# Redesigning a minibinder for ribosomal protein bS20

The target is the bacterial small ribosomal subunit protein bS20.

Target sequence: MANIKSAIKRVEVNEKKRVSNSKQLSAMRTEVKRVEKAVEANDTDNAKSLFQSASKHIDKAAQKGIIHQNAANRQKSRLANKINAL

Starting binder: SDLDKLEKIFLLRVDDAIEAVKDSDLSDSIKKELQDFLDWAKKNGVARPKETKNRTESLIEKYKDNPDFDDVGIRMGKLLEPLNVVILIKDHQ

In silico complex, binder last:
């Protein structure tokens, strides 16, 4: 029989991790938005530089399980296509 | 109480799943199905934890092969941990 107090503690510990991961997800989305803004401004060199930074955040979020790897790959492809169309 | 703590955490995770549905590329009909369930779970989930768990698992299984569901599935899966503990507490009462 599982120790109920121990199970509750584990839920609370995991909730703190979830909240921390939410902050990392927000940072990733900010980096993605910066790429999109550079593309909208036709600033190809800046968009390419920002894409490298956004890709690192996307990959780290996938590594931590914050997003699925398939979603990470689609997001990177979407941004790359936008840059290539400039 | 212990149940109050678990309910608070569960509701935060339901809100997280709701946002994932809104941000997804899922079709409008799938978004409505998932949103209707999550709205129901906000109101009923801790009171009916076995039903909520079963419906959560069923929806995850239904859409597991849809790549647009992947992120929603991760968030919905996180509902199960507090629900399992709620079930454990209620089975020992």
């Amino acid at each position: 029989m599982a120790n109920i107090k121990s199970a509750i503690k584990r839920v609370e510990v995991n909730e703190k991790k979830r909240v921390s991961n939410s902050k990392q997800l927000s940072a990733m989305r900010t980096e993605v938005k910066r790429v999109e803004k550079a593309v909208e401004a036709n600033d190809t060199d800046n968009a390419k530089s920002l894409f490298q930074s956004a890709s690192k955040h996307i990959d780290k979020a996938a590594q931590k399980g914050i997003i699925h790897q398939n979603a990470a790959n689609r997001q990177k492809s979407r941004l790359a296509n936008k840059i290539n169309a400039l | 109480s212990d149940l109050d703590k678990l309910e608070k955490i569960f509701l935060l995770r339901v809100d997280d799943a709701i946002e994932a549905v809104k941000d997804s590329d899922l079709s409008d009909s799938i978004k409505k199905e998932l949103q209707d369930f999550l709205d129901w779970a906000k109101k009923n989930g801790v009171a009916r934890p076995k039903e909520t768990k079963n419906r959560t698992e069923s929806l995850i299984e239904k859409y597991k092969d849809n790549p647009d569901f992947d992120d929603v599935g991760i968030r919905m899966g996180k509902l199960l941990e507090p629900l399992n503990v709620v079930i454990l507490i209620k089975d020992h009462q």

Every structure and binding outcome here comes from a computer prediction, and none has been measured.

## Round 1: L6D

With L6D, the modelled complex seems far more loosely bound. The binder's L6, in helix 1, rests against target V11, while the aspartate variant finds no reliable pose. Burying a charge against a greasy valine is probably too costly. The starting design remains the template, the best design so far and the base for the next swap.

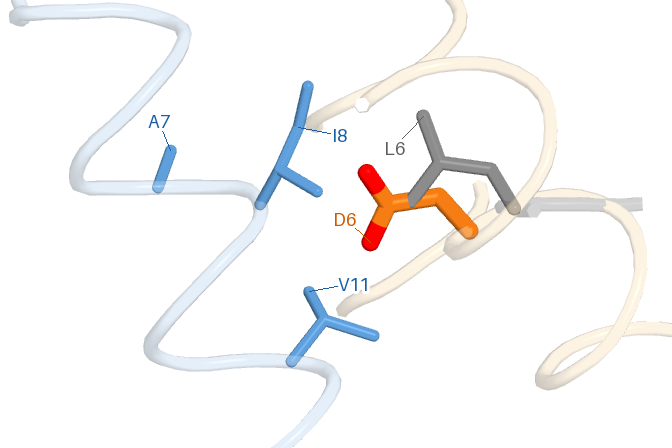
L6D laid onto the earlier pose near target A7, I8 and V11, with the old side chain gray, the new one orange and target residues blue. Here and below, any dashes link polar atoms that lie close in one sampled model; the discussion ignores those that don't recur across predictions.

## Round 2: R13Y

Swapping R13Y into helix 1 lowers predicted affinity relative to the template. The arginine forms a salt bridge with target E15 and packs against target R18, despite their like charges. Tyrosine keeps the packing but gives up the bridge, and binder E81 stops packing on target V11 and N14. A new bridge from binder K5 to target E12 apparently cannot make up the difference, so R13 stays.

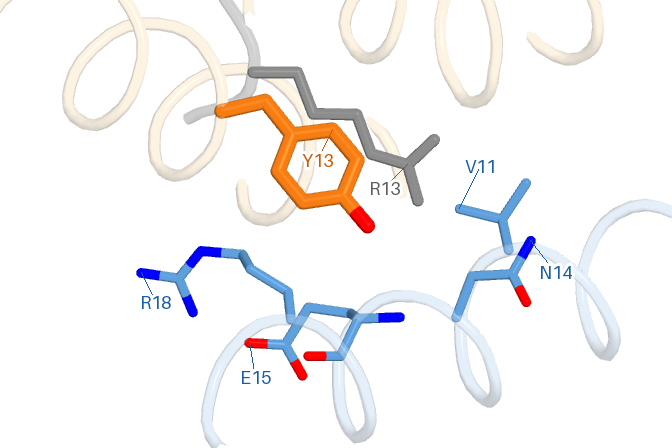
R13Y beside target V11, N14, E15 and R18.

## Round 3: D91E

The D91E variant's predicted affinity is essentially maintained. Neither acid makes steady contact with the target from this spot near the end of helix 4, so the extra length has little to act on. The template is unchanged.

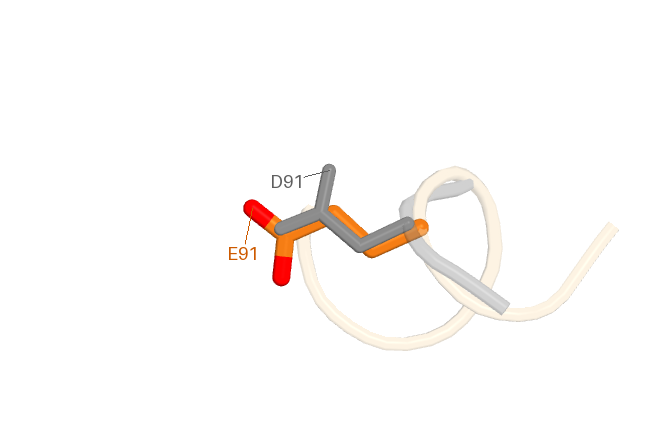
D91E, with no target residue close enough to draw.

## Round 4: D16E

Next to the template, the D16E variant is predicted to bind better. Binder D16, in helix 1, already has a salt bridge with target R18. The longer glutamate keeps it and also packs against that arginine. Meanwhile, binder K5 pairs with target E12, and binder R13 hydrogen-bonds to the backbone of target V11. The gain may reflect how the whole helix settles in this variant, which becomes the template.

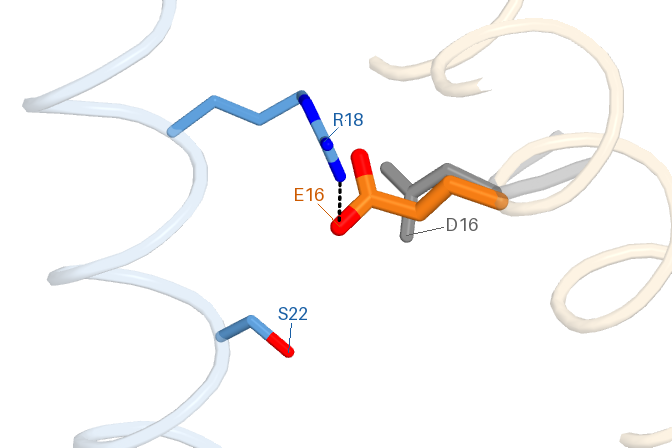
D16E with target R18 and S22.

## Round 5: E16L and V85L

Where E16L and V85L are made together, computed affinity falls steeply. The model can no longer place the binder with confidence. Leucine at 16 cannot form the salt bridge to target R18, and leucine at 85, in helix 4, may crowd the spot where valine meets target A7. Either swap or both could be responsible, and neither is kept.

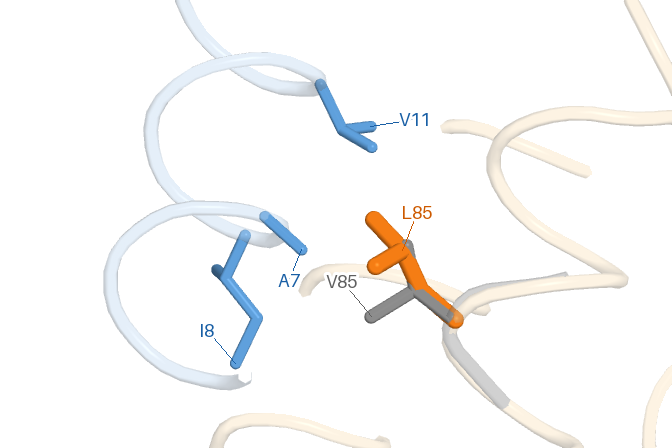
V85L laid onto the earlier pose, near target A7, I8 and V11.

## Round 6: K5M and L12S

With K5M and L12S in helix 1, the predicted complex seems more loosely bound. Methionine packs on target E12 but lacks the charge for lysine's salt bridge. Serine hydrogen-bonds to target R18, where leucine only grazed E15 and R18. Binder V85 picks up target I8, but binder I9, R13 and D70 each give up a contact. The cost cannot be assigned to one swap, and both are dropped.

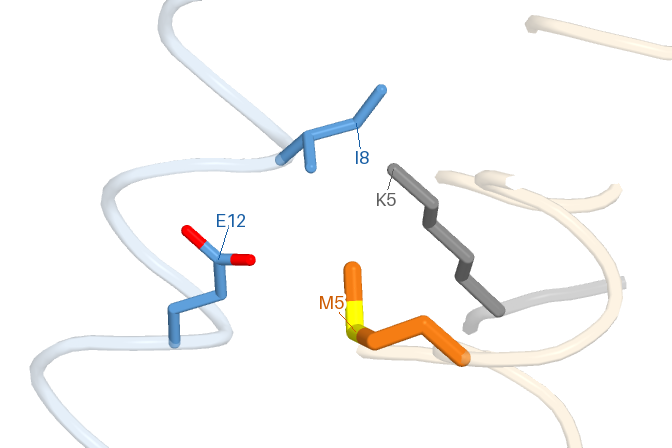
K5M next to target I8 and E12.

## Round 7: L6W and R13H

Combining L6W and R13H sharply decreases predicted affinity. No trustworthy pose emerges. Tryptophan may be too bulky for leucine's place against target V11, while the shorter, mostly neutral histidine is a poor substitute for arginine's salt bridge to target E15. Their effects cannot be separated here, and the template stands.

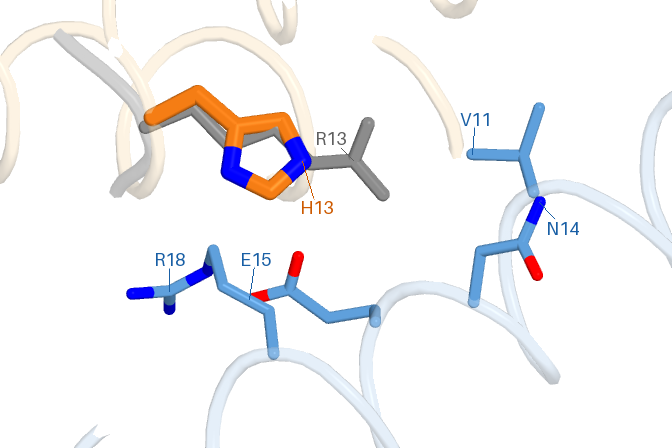
R13H laid onto the earlier pose, among target V11, N14, E15 and R18.

## Round 8: L88F

The L88F variant's computed affinity is about the same. In helix 4, binder L88 only brushes target I4. Phenylalanine packs against it, but binder H92 loses its own contact with I4, so the two may simply trade places. L88 stays.

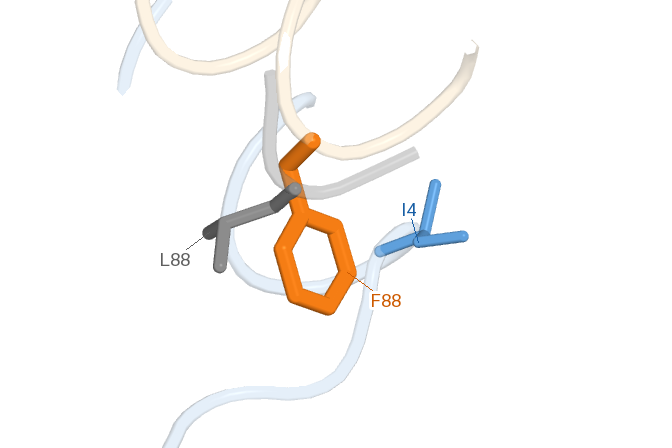
L88F beside target I4.

## Round 9: L88M

Next to the template, L88M is predicted to bind about equally well. The flexible methionine reaches both I4 and A7 on the target, yet the added packing brings no clear benefit. This position seems to accept several hydrophobic shapes, and the template keeps its leucine.

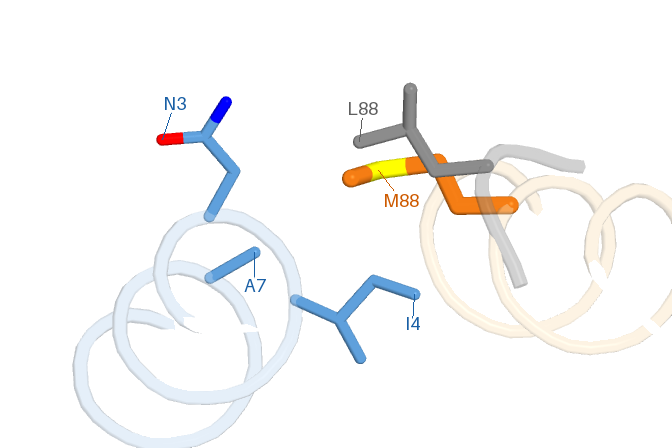
L88M with target N3, I4 and A7.

## Round 10: D2N

Where D2N is made, modelled affinity is roughly preserved. At the start of helix 1, aspartate and asparagine both lie against target I8. The starting design's salt bridge from D2 to target K5 is already absent in this template, which may be why the charge is dispensable. The swap is not adopted.

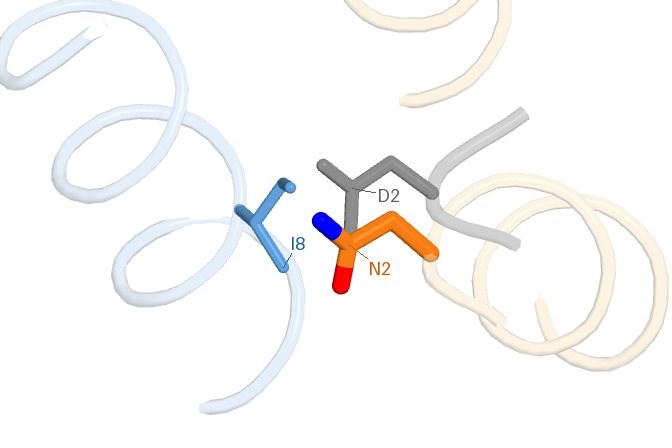
D2N against target I8.

## Round 11: I74F

With I74F, the complex seems more loosely bound in the prediction. Binder I74, in helix 4, packs on target I67 and H68, whereas the larger ring shifts to target I66. New polar contacts with target S22 and R29 appear, but binder R75 ends up near the like-charged R29, and binder E16 and D70 lose packing. The ring probably disturbs how the binder sits, so I74 stays.

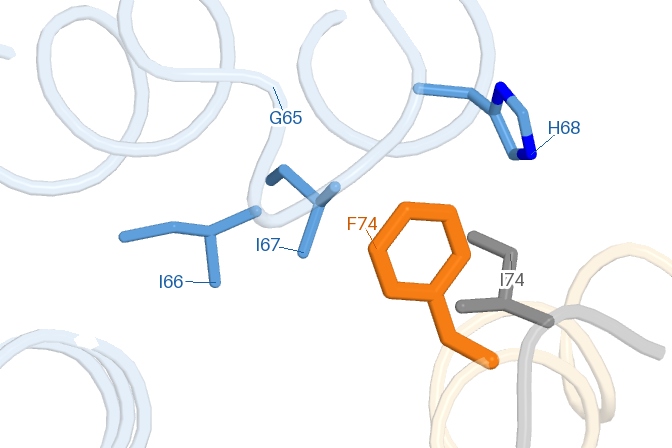
I74F near target G65, I66, I67 and H68.

## Round 12: K78Y

Putting K78Y into helix 4 increases predicted affinity over the template. The lysine has no steady partner here, while tyrosine packs on target R18. An aromatic ring suits an arginine neighbor, and the swap also removes a positive charge from a basic region.

Other contacts shift too. Binder E16 hydrogen-bonds to target S22 and binder D23 bridges to target K33, while binder K5, I9 and R13 lose contacts with target E12, E15 and V11, respectively. This variant is the new template.

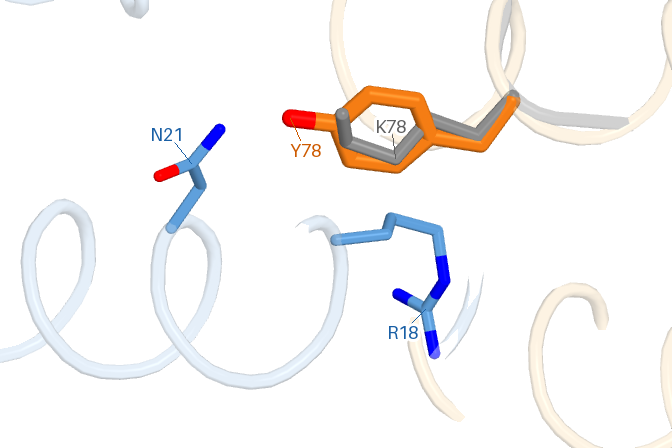
K78Y with target R18 and N21, the old binder laid onto the new pose.

## Round 13: H92N

The H92N variant's predicted affinity holds about level. Near the binder's C-terminus, histidine packs on target M1 and I4, and asparagine keeps only I4. The contact with the target's very tip seems to matter little. H92 is retained.

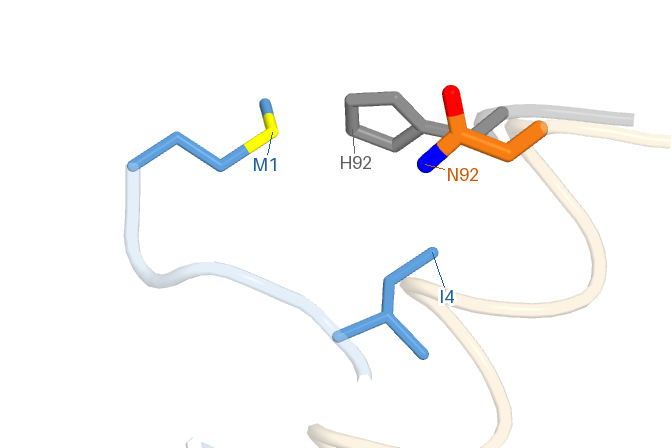
H92N beside target M1 and I4.

## Round 14: P67I

Compared with the template, the P67I variant is expected to bind better. Proline, at the start of the binder's helix 4, makes only glancing contact with target R74. Isoleucine packs against target R74, Q75 and R78. These polar side chains have carbon-rich stems, which likely give a branched hydrophobic residue a good surface to rest on. P67I joins the template.

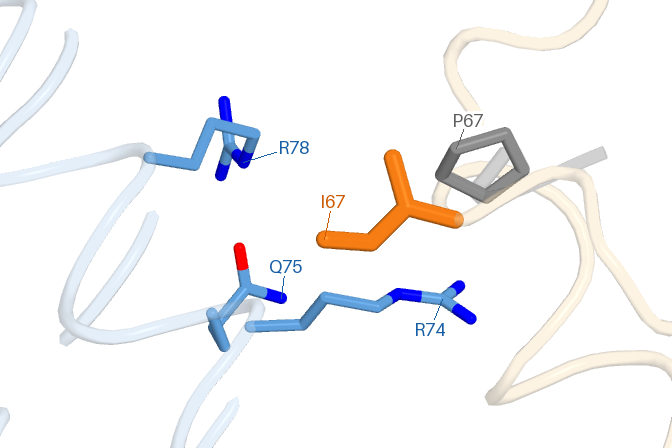
P67I against target R74, Q75 and R78.

## Round 15: R75Y

Where R75Y is made, predicted affinity drops a long way. Binder R75, in helix 4, hydrogen-bonds to target S22 and S26 and packs on target L25. Tyrosine keeps S22 and L25 but misses S26. Binder E16 also loses its bond to S22, and binder I67 pulls away from target Q75. Arginine's flexible reach and multiple hydrogen-bond donors appear hard to replace, so it stays.

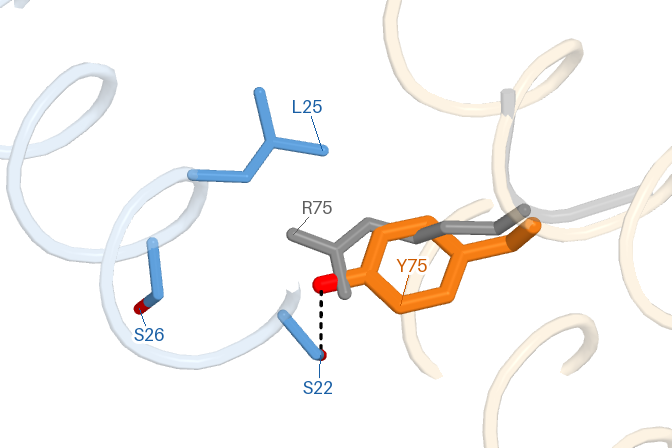
R75Y with target S22, L25 and S26.

## Round 16: N66E

With N66E, the computed complex seems much more loosely bound. Neither side chain steadily touches the target from this binder loop, but the neighboring I67 loses its packing on target R74, Q75 and R78. Asparagine often caps the start of a helix, so it may be holding I67 in position. The template keeps N66.

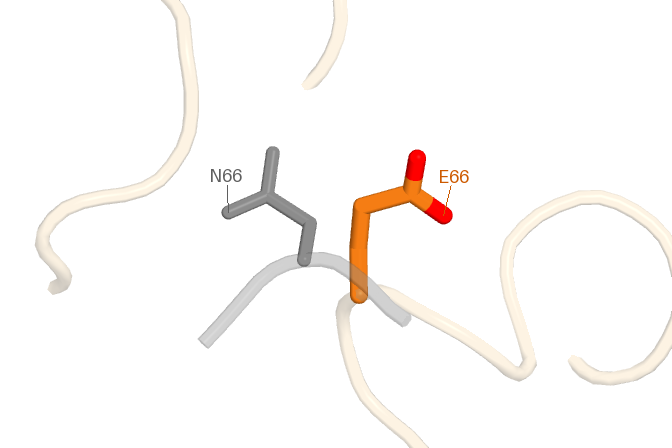
N66E, with no target residue near enough to show.

## Round 17: D25N

The D25N swap leaves predicted affinity about matched to the template. In this binder loop, aspartate sits near the like-charged target E36, and asparagine turns that encounter into a hydrogen bond. The chemistry looks friendlier, and the contacts do not explain why no gain follows. D25 stays.

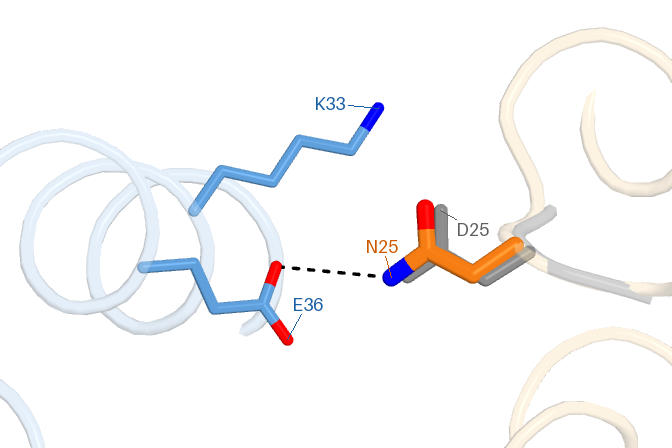
D25N near target K33 and E36.

## Round 18: E16D and I18E

With E16D and I18E together in helix 1, predicted affinity increases. Aspartate at 16 keeps the salt bridge to target R18 and the hydrogen bond to target S22, and adds packing on R18. Position 18 makes no steady contact before or after, though its new negative charge could suit this basic target. Binder I9 regains target E15, binder D25 bridges to target R29, and binder R75 trades its side-chain bond with target S22 for packing.

Neither swap can take the credit alone. Since round 4 favored glutamate at 16, the best length there may depend on the surroundings. Both swaps are kept.

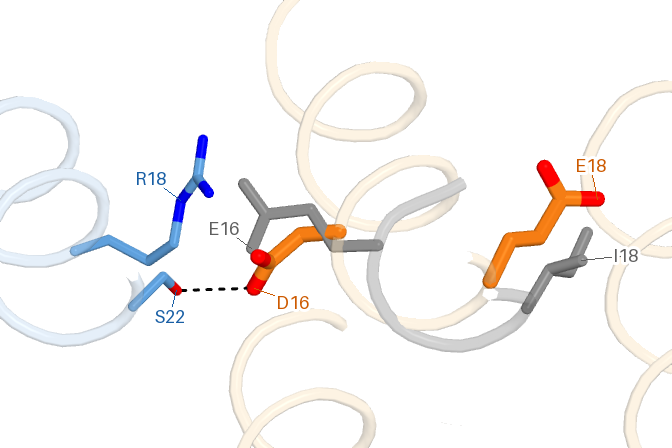
E16D and I18E, shown with target R18 and S22.

## The final design

The round 18 variant is the best overall, with a confidently modelled interface and far stronger predicted binding than the start. It carries I18E, P67I and K78Y, with position 16 back at its original aspartate.

Final binder: SDLDKLEKIFLLRVDDAEEAVKDSDLSDSIKKELQDFLDWAKKNGVARPKETKNRTESLIEKYKDNIDFDDVGIRMGYLLEPLNVVILIKDHQ

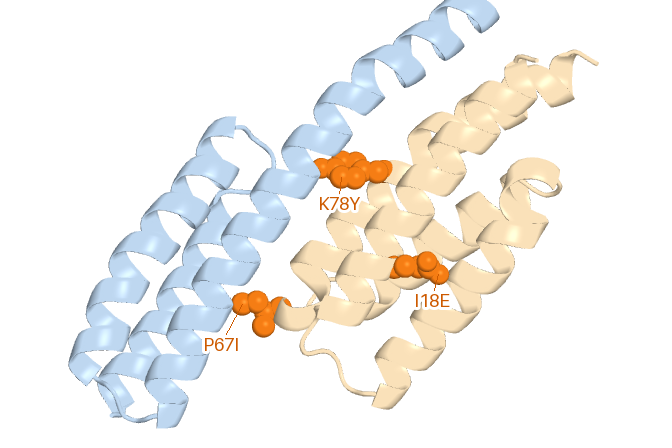
The final complex, with the target pale blue, the binder pale orange and side chains that differ from the start as orange spheres.

## What bS20 wants from a binder

The predictions favor a binder that lays helices 1 and 4 along the target's long N-terminal helix. Binder L6, I9, V85 and I89 cover the stretch around target I4, A7 and V11, with a medium-sized hydrophobic side chain preferred at 6. Further along, they favor arginine at 13 to pair with target E15, an acid at 16 for target R18, and tyrosine at 78 to pack on that same arginine.

Helix 4 does best with arginine at 75 for target S22, L25 and S26, isoleucine at 74 against target L25 and I67, and isoleucine at 67 on target R74, Q75 and R78. In the final model, binder D23, D25 and D70 add salt bridges to the target's basic surface. Binder positions 2, 25, 88, 91 and 92 tolerate the modest swaps tried.

The predictions argue against a charge at 6, aromatic replacements at 13, 74 or 75, and glutamate at 66, where even a residue that does not touch the target can unsettle a neighbor that does.